The target is a bacterial DUF86 domain-containing protein.

Target sequence: MIAATPIRERLLEIEANARLLAELRATPVEAFVREPKVYKLAERCFQVAIECMIDVADHLIAERGWPRPESGHEALRTLGAQGVLPLSFAERIAPMAGLRNLLVHGYMAIDRRKLHSHLSRVEDFREFIRHVEAYLAASP

Starting nanobody, numbered sequentially along the chain: QVQLVESGGGLVQVGGSLRLSCVVSGSIFRLDTMGWYRQAPGKRREMVADIDSDGTTGYAGSVKGRFTISRDNAKKTSYLQMNNVKPEDTGVYYCRLFGLRLYWGQGTQVTVSS

Computed backbone of the complex, before any changes:
């Protein structure tokens, strides 16, 4: 039996940050790259949402006794291999672990135009939530 | 009540081909990602392939290049074309539909003989 409450708390956090990212997506790229209040908020929202996705993956992997991943990328792919997510979707989102690593270690300049382009990925966070919720509802 | 019914299983010789079909019947709000899984005797069920509503596919490494998944949305059907089959492809093949709930078929047997 999976202890669902910690996972659902993480899913709520993903949703909250995805909602903020959706609002920021309306910002034209030229304004986005020049406004620290906007691009720094986007950076933080991506970091938190991606960290929560990886935390959910790690929690499920531990609860199911699946092989321990060596990275967040591998953790997300494991959810695909084990059928929590479609594998096609897991492969699409696994590279987000790289964006999170860049944001966490970000003494190097982040390309703000590239960050803006990632705002199109808000739907991926919502799709992740939907698949995990369906998986939890089917688990006794 | 949604049902998934697999067909097309059977006996196939090593190196041969077989095509599996899965028809989704019943009331469903939206036909989302469809997939195929398999279970060999004594083994855990494993992912084989899936295809989303846009046609984007995912394949397990053990079948990539040999199996092809496709779908016909008008018929609410997914297909698994199995080419160049190997003894390790033997097992029960299950159709799956992703969505608000997890839906599984009852399975169809594929046996690869030499």
């Amino acid at each position: 039996m999976i202890a669902a409450t910690p996972i659902r708390e993480r899913l709520l956090e993903i949703e909250a940050n995805a909602r903020l990212l959706a609002e920021l997506r309306a910002t034209p790229v030229e304004a986005f790259v020049r406004e620290p209040k906007v691009y720094k908020l986007a950076e933080r929202c991506f970091q938190v949402a991606i960290e929560c996705m990886i935390d959910v993956a790690d929690h499920l992997i531990a609860e199911r006794g699946w092989p321990r991943p060596e990275s967040g990328h591998e953790a997300l792919r494991t959810l695909g291999a084990q059928g929590v997510l479609p594998l096609s979707f897991a492969e699409r989102i696994a590279p987000m672990a790289g964006l999170r690593n860049l944001l966490v270690h970000g003494y190097m300049a982040i390309d703000r135009r590239k960050l803006h382009s990632h705002l199109s990925r808000v739907e991926d966070f919502r799709e992740f939530i939907r698949h995990v919720e369906a998986y939890l509802a089917a688990s006794p | 009540q949604v049902q998934l019914v697999e067909s097309g299983g059977g006996l196939v010789q090593v190196g041969g081909s077989l095509r599996l079909s899965c028809v989704v019947s019943g009331s469903i709000f939206r036909l989302d990602t469809m997939g195929w899984y398999r279970q060999a005797p004594g083994k855990r069920r494993e992912m084989v392939a899936d295809i989303d509503s846009d046609g984007t596919t995912g394949y397990a490494g053990s079948v990539k290049g040999r199996f092809t998944i496709s779908r016909d949305n008008a018929k609410k059907t997914s297909y698994l074309q199995m080419n160049n089959v190997k003894p390790e492809d033997t097992g029960v093949y299950y159709c799956r539909l992703f969505g608000l709930r997890l839906y599984w078929g009852q399975g169809t047997q594929v046996t690869v003989s030499s």

All structures and effects here come from a prediction model rather than measurement, and real binding may differ.

Q: The binder's L102, in CDR3, rests against A138 on a target helix. What does L102V do?

A: It is predicted to stabilize the complex. V102 keeps the contact with the target's A138 and adds A134, one helical turn away. Alanines make a shallow, nonpolar surface, which a compact, branched side chain may fit better than leucine. This candidate becomes the reference, the design that the next edits build on and are compared with.

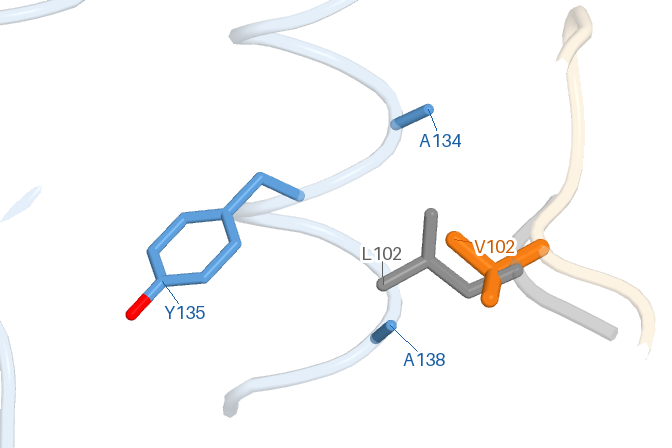
L102V beside the target's A134, Y135 and A138, with the old side chain in gray, the new one in orange and target residues in blue. Dashes in these pictures mark polar contacts in a single prediction; the description keeps to bonds found in a majority of the models.

Q: In the binder's CDR1, T33 lies against P86 in a target loop. How does T33W fare?

A: Predicted binding is much weaker, and the model cannot place the binder with confidence. Tryptophan often stacks well on proline, but there is probably no room here for its large rings. T33 stays.

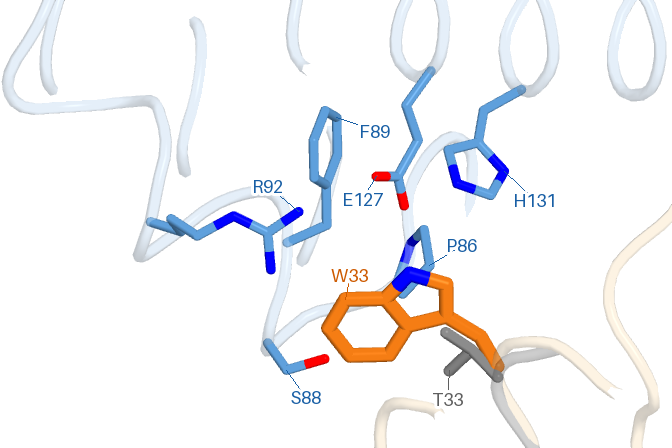
T33W overlaid on the earlier pose, with target residues including P86, S88 and H131.

Q: The binder's G99, in CDR3, only grazes the target's A134. What happens with G99Q?

A: Predicted affinity falls sharply, and no reliable binding arrangement emerges. Glycine takes little space and allows backbone angles that other residues resist, so CDR3 may need it to hold its shape. The edit is dropped.

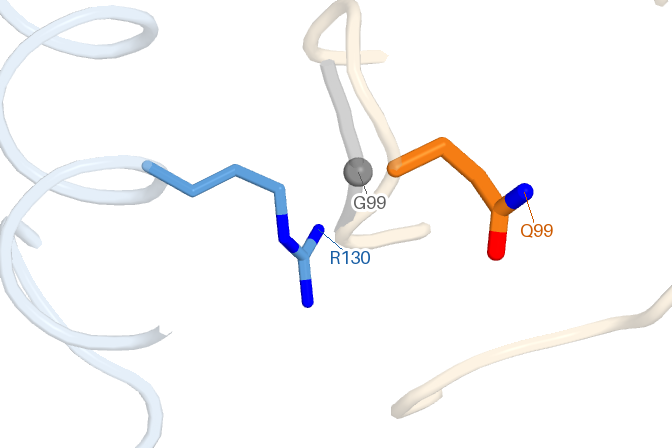
G99Q with the target's R130.

Q: The binder's D54, in CDR2, has no consistent contact with the target. What comes of reversing its charge with D54R?

A: The edit is expected to enhance affinity, and it joins the reference. R54 finds no consistent partner either, so the contacts do not explain the gain.

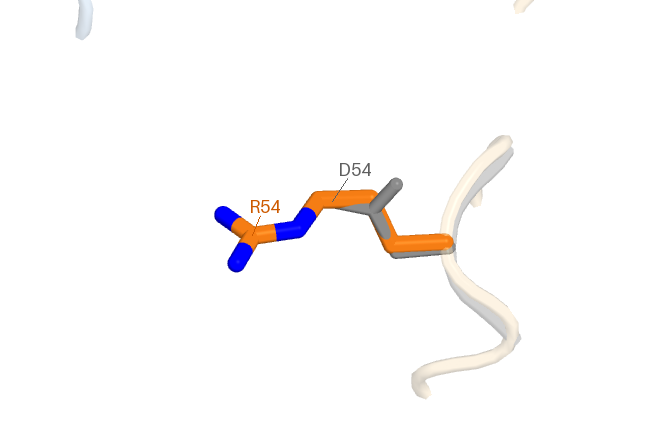
D54R, with no target residue near enough to be drawn.

Q: The binder's G58, in CDR2, brushes the target's L87, S88 and E91. Beside it Y59 skims the target's L87, while R101 in CDR3 skims the target's A134. What about G58R+Y59M+R101N?

A: Together they are predicted to destabilize the complex severely, leaving the binder's position uncertain. An arginine at 58 might crowd the target, but the three effects cannot be separated. The reference is unchanged.

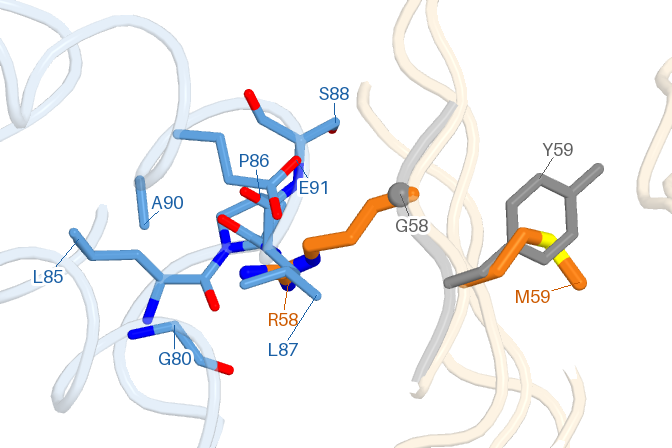
G58R+Y59M overlaid on the earlier pose, with target residues including L87, S88 and E91.

Q: F98, in the binder's CDR3, nestles against the target's L85, P86 and H131. What is the effect of F98I?

A: It is predicted to be very harmful, and the model finds no convincing way to dock the binder. Isoleucine is also hydrophobic, but it probably cannot span the target's loop and helix as a flat aromatic ring does. F98 is retained.

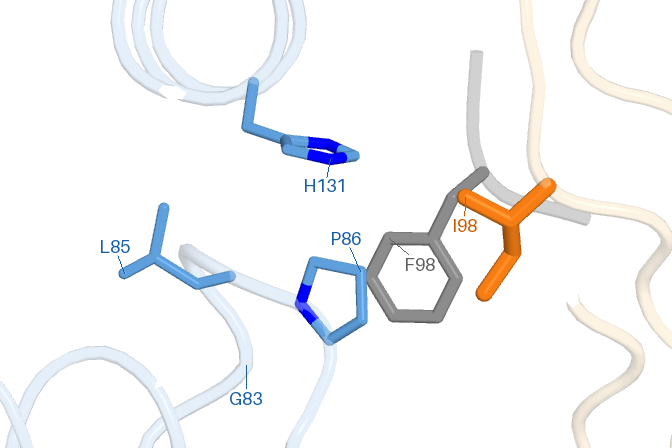
F98I with the target's G83, L85, P86 and H131.

Q: The binder's D32, in CDR1, sits near the target's similarly charged E127. Its D50, in CDR2, presses on the target's P86 and L87 and hydrogen-bonds to the backbone of L87 and S88 and to the S88 side chain. Its G99 lightly touches the target's R130 and A134. How does D32E+D50G+G99R do?

A: Predicted binding is far weaker, with no dependable docked structure. Glycine cannot make the side-chain hydrogen bonds of D50, and G99 has already proved sensitive, so either edit could be responsible. D32E cannot be judged from this combination, and none of the three is kept.

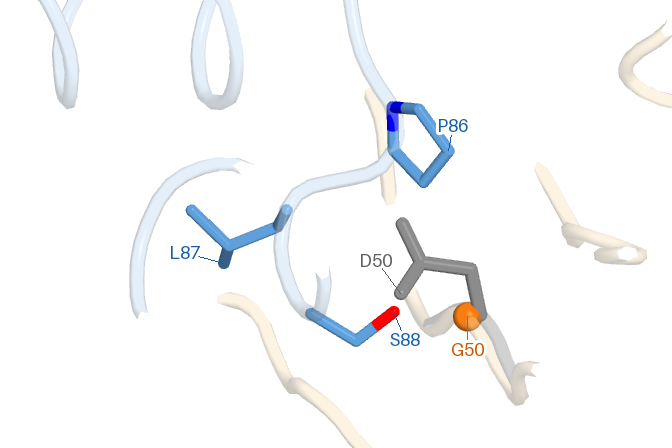
D50G overlaid on the earlier pose, with the target's P86, L87 and S88.

Q: The binder's F29, in CDR1, makes no lasting target contact, its T33 lies against the target's P86, and its T56, in CDR2, grazes the target's S88. What does F29D+T33A+T56S bring?

A: Predicted affinity rises greatly, and this candidate becomes the reference. The edited positions keep much the same roles: D29 has no regular partner, A33 still rests on P86 and S56 still grazes S88.

The new contacts appear nearby in CDR1. The binder's R30 now leans on the target's R130, and the binder's D32 both rests against the target's E127 and forms a salt bridge with R130. The edits may let CDR1 settle closer to that helix, though no single one can be given the credit.

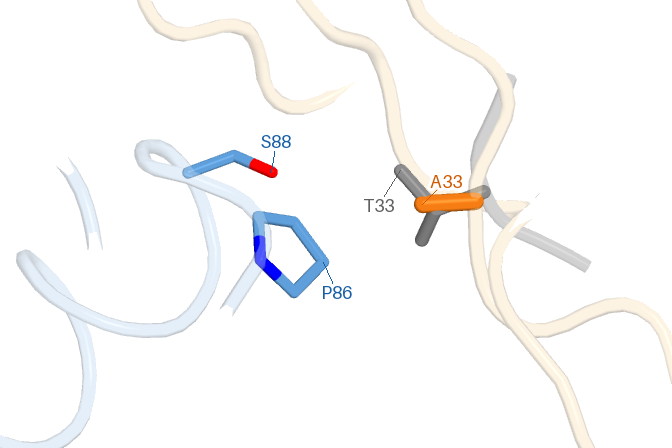
T33A with the target's P86 and S88.

Q: The binder's S56 skims the target's S88. In CDR3, L100 lies along the target's R130, and V102 covers the target's A134 and A138. What follows from S56T+L100D+V102G?

A: The trio is expected to reduce affinity greatly and is discarded. T56 still skims S88, but D100 merely brushes A134 and G102 loses steady contact. The binder's R30 and D32 also lose the contacts they had just gained. An aspartate near R130 might seem attractive, yet no salt bridge forms. Stripping nonpolar surface from CDR3 is a plausible cause, although the edits are not tested separately.

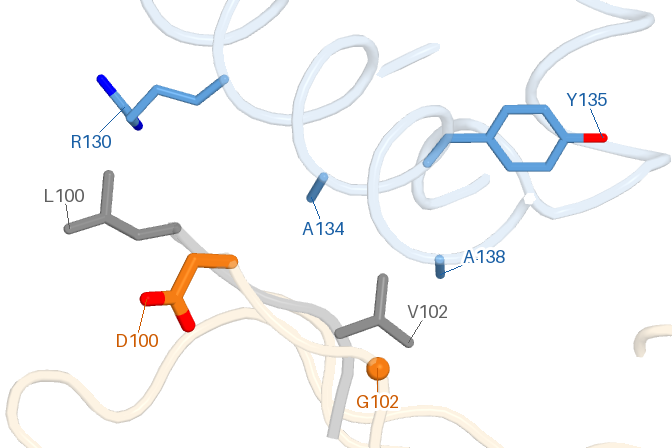
L100D+V102G with the target's R130, A134, Y135 and A138.

Q: The binder's D32 now touches the target's E127 and H131 and pairs with R130, despite sharing a negative charge with E127. What does D32G do?

A: Predicted binding is weaker. G32 has no stable contact, and the binder's R30 no longer rests on R130. The salt bridge and close packing of aspartate seem to outweigh any repulsion from E127, so D32 stays.

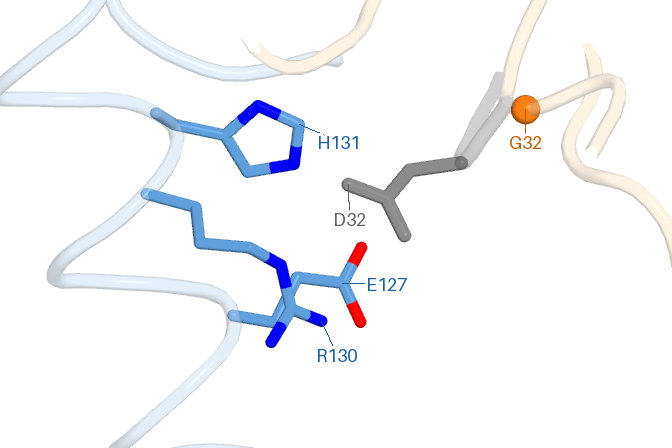
D32G with the target's E127, R130 and H131.

Q: The binder's R30 leans on the target's R130, putting two positive charges close together. How does R30H compare?

A: It is predicted to be harmless, with no clear benefit. H30 still lies against R130, adds a hydrogen bond to it and removes the like-charge pairing. That tidier chemistry earns nothing overall, which suggests the repulsion costs little. The reference keeps R30.

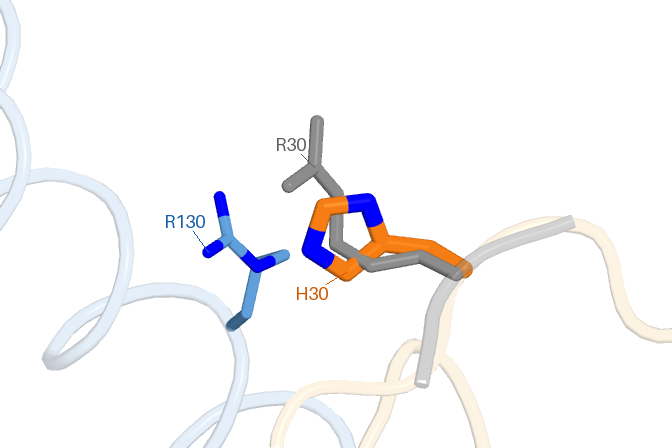
R30H with the target's R130.

Q: The binder's G99 is still in light contact with the target's R130 and A134. What happens with G99N?

A: This edit is predicted to destabilize the complex and is set aside. N99 makes the same light contacts. Elsewhere, the binder's R54 gains a salt bridge with the target's D124, while its framework residue Y37 loses contact with the target's G83, hinting at a shift in how the binder sits. Asparagine tolerates glycine-like backbone angles better than most residues, which may be why the predicted loss is milder than with glutamine.

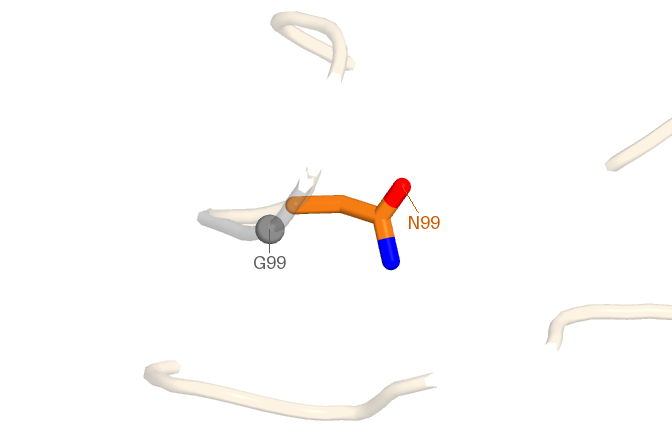
G99N, with no target residue close enough to be shown.

Q: The binder's V102 sits on the target's A134 and A138. What about V102I?

A: Predicted affinity is about the same, and V102 remains. I102 holds on to A134 but not A138. Valine and isoleucine both branch next to the backbone and both reach A134, unlike the original leucine, so that shape may be what suits this patch.

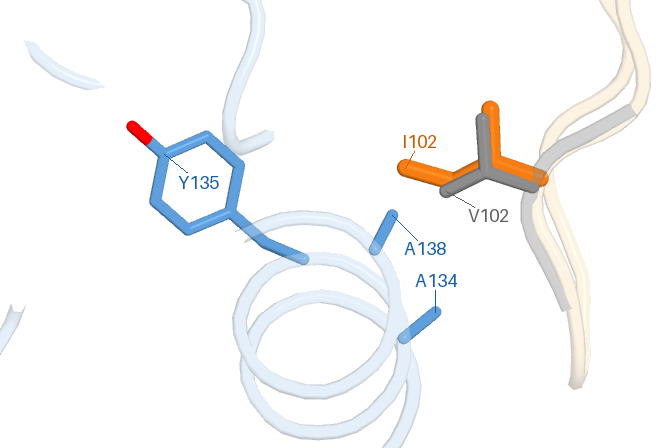
V102I with the target's A134, Y135 and A138.

Q: The binder's D32 lies against the target's E127 and H131 and forms its salt bridge with R130. What is the result of D32N?

A: Predicted affinity drops steeply, and the model no longer settles on a trustworthy complex. Asparagine has nearly the shape of aspartate but no charge, which again points to the salt bridge. The contacts do not explain why the predicted loss is larger than with glycine. The edit is not kept.

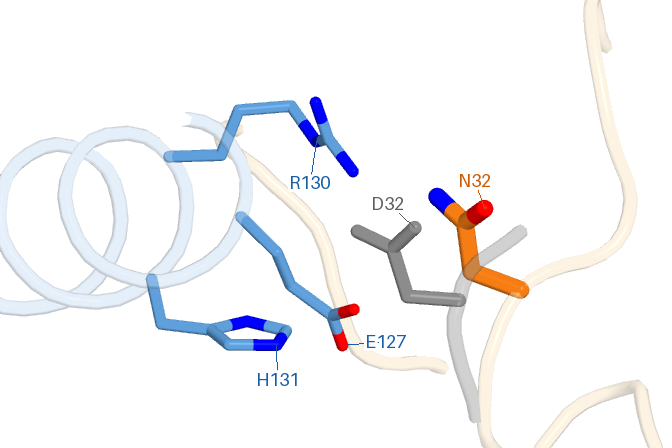
D32N overlaid on the earlier pose, with the target's E127, R130 and H131.

Q: The binder's D50 rests on the target's P86 and L87 and hydrogen-bonds with L87 and S88. How does D50S fare?

A: It is expected to reduce affinity drastically, and the binder's placement becomes unreliable. L87 and S88 begin a target helix, where exposed backbone NH groups typically welcome a carboxylate. Serine is shorter and neutral, so it probably cannot cap the helix in the same way. D50 is retained.

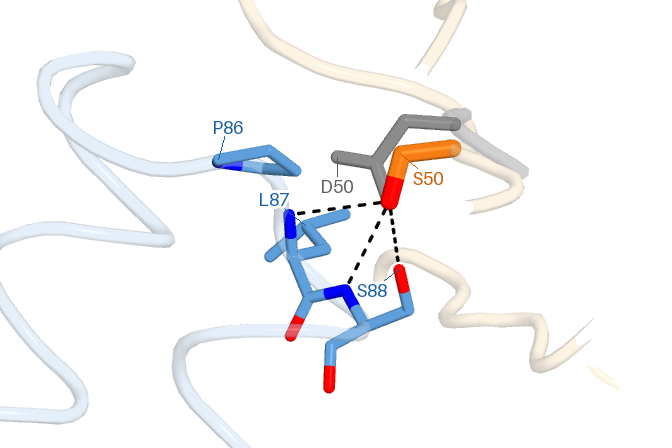
D50S with the target's P86, L87 and S88.

Q: The binder's R54 now sits near the target's positively charged R92, and its S56 brushes the target's S88. Its R96, in CDR3, hydrogen-bonds to the backbone of the target's G83. What does R54H+S56A+R96G do?

A: The set is predicted to be very harmful, yielding no well-defined complex, and the reference stands. R96G is a natural suspect because it removes the side chain that reaches G83, but the other edits may contribute.

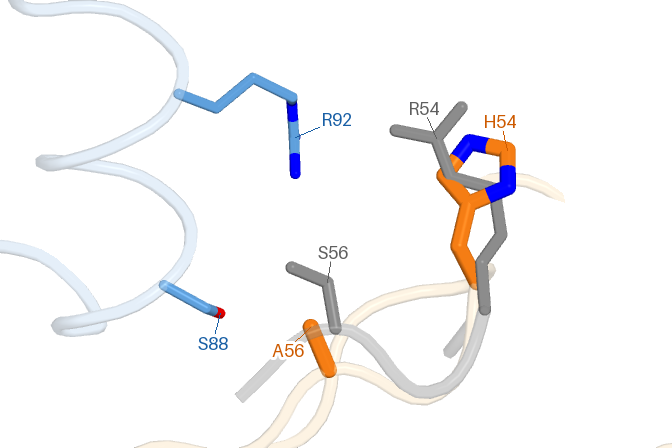
R54H+S56A with the target's S88 and R92.

Q: The binder's G58 makes glancing contact with the target's L87 and S88. What comes of G58A?

A: Predicted binding is essentially unchanged. The added methyl group fits against L87 and S88, so there appears to be room for a small side chain, but the closer contact brings no clear gain. G58 stays.

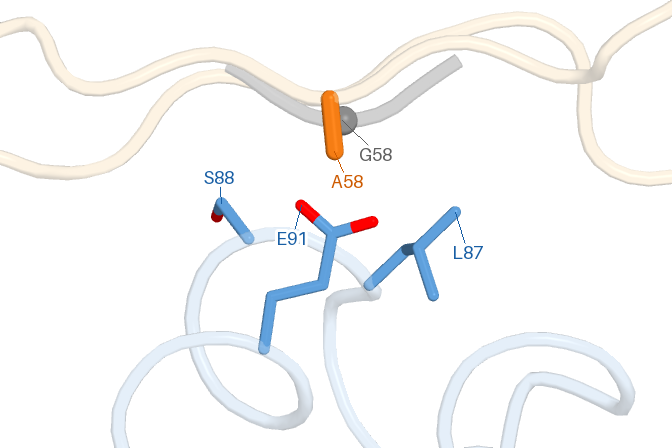
G58A with the target's L87, S88 and E91.

The best design overall carries F29D+T33A+D54R+T56S+L102V. Its interface is modelled with confidence, and its predicted binding is much stronger than that of the starting nanobody.

Final sequence: QVQLVESGGGLVQVGGSLRLSCVVSGSIDRLDAMGWYRQAPGKRREMVADIDSRGSTGYAGSVKGRFTISRDNAKKTSYLQMNNVKPEDTGVYYCRLFGLRVYWGQGTQVTVSS

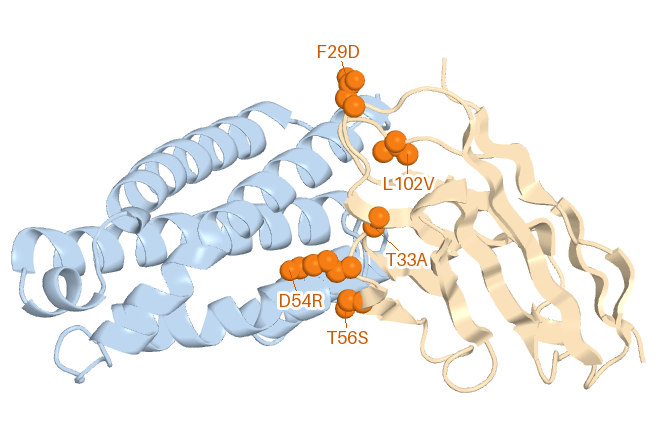
The whole final complex, with the target in pale blue, the binder in pale orange and side chains that differ from the start as orange spheres.

The predictions favor a binder that holds two parts of this target: the stretch from G83 to R92, and the helix face from E127 to A138. Three binder positions stand out. Position 50 wants aspartate to hydrogen-bond with the target's L87 and S88. Position 98 favors an aromatic ring across the target's L85, P86 and H131. Position 32 wants aspartate to pair with the target's R130.

Around these, the predictions favor a small binder residue at 33 against the target's P86, glycine at 99, and valine or isoleucine at 102 over the target's A134. Arginine or histidine serves at 30, and glycine or alanine at 58. Arginine is preferred to aspartate at 54, for unclear reasons. The modelled interface also places the binder's Y37 and R96 at the target's G83, M47 at L87, D52 in a salt bridge with R92, and L100 along R130, though none of these is tested alone.

The edits to avoid, by these predictions, are those that add bulk at binder positions 33 or 99, remove the charge at 32 or 50, or give up the ring at 98.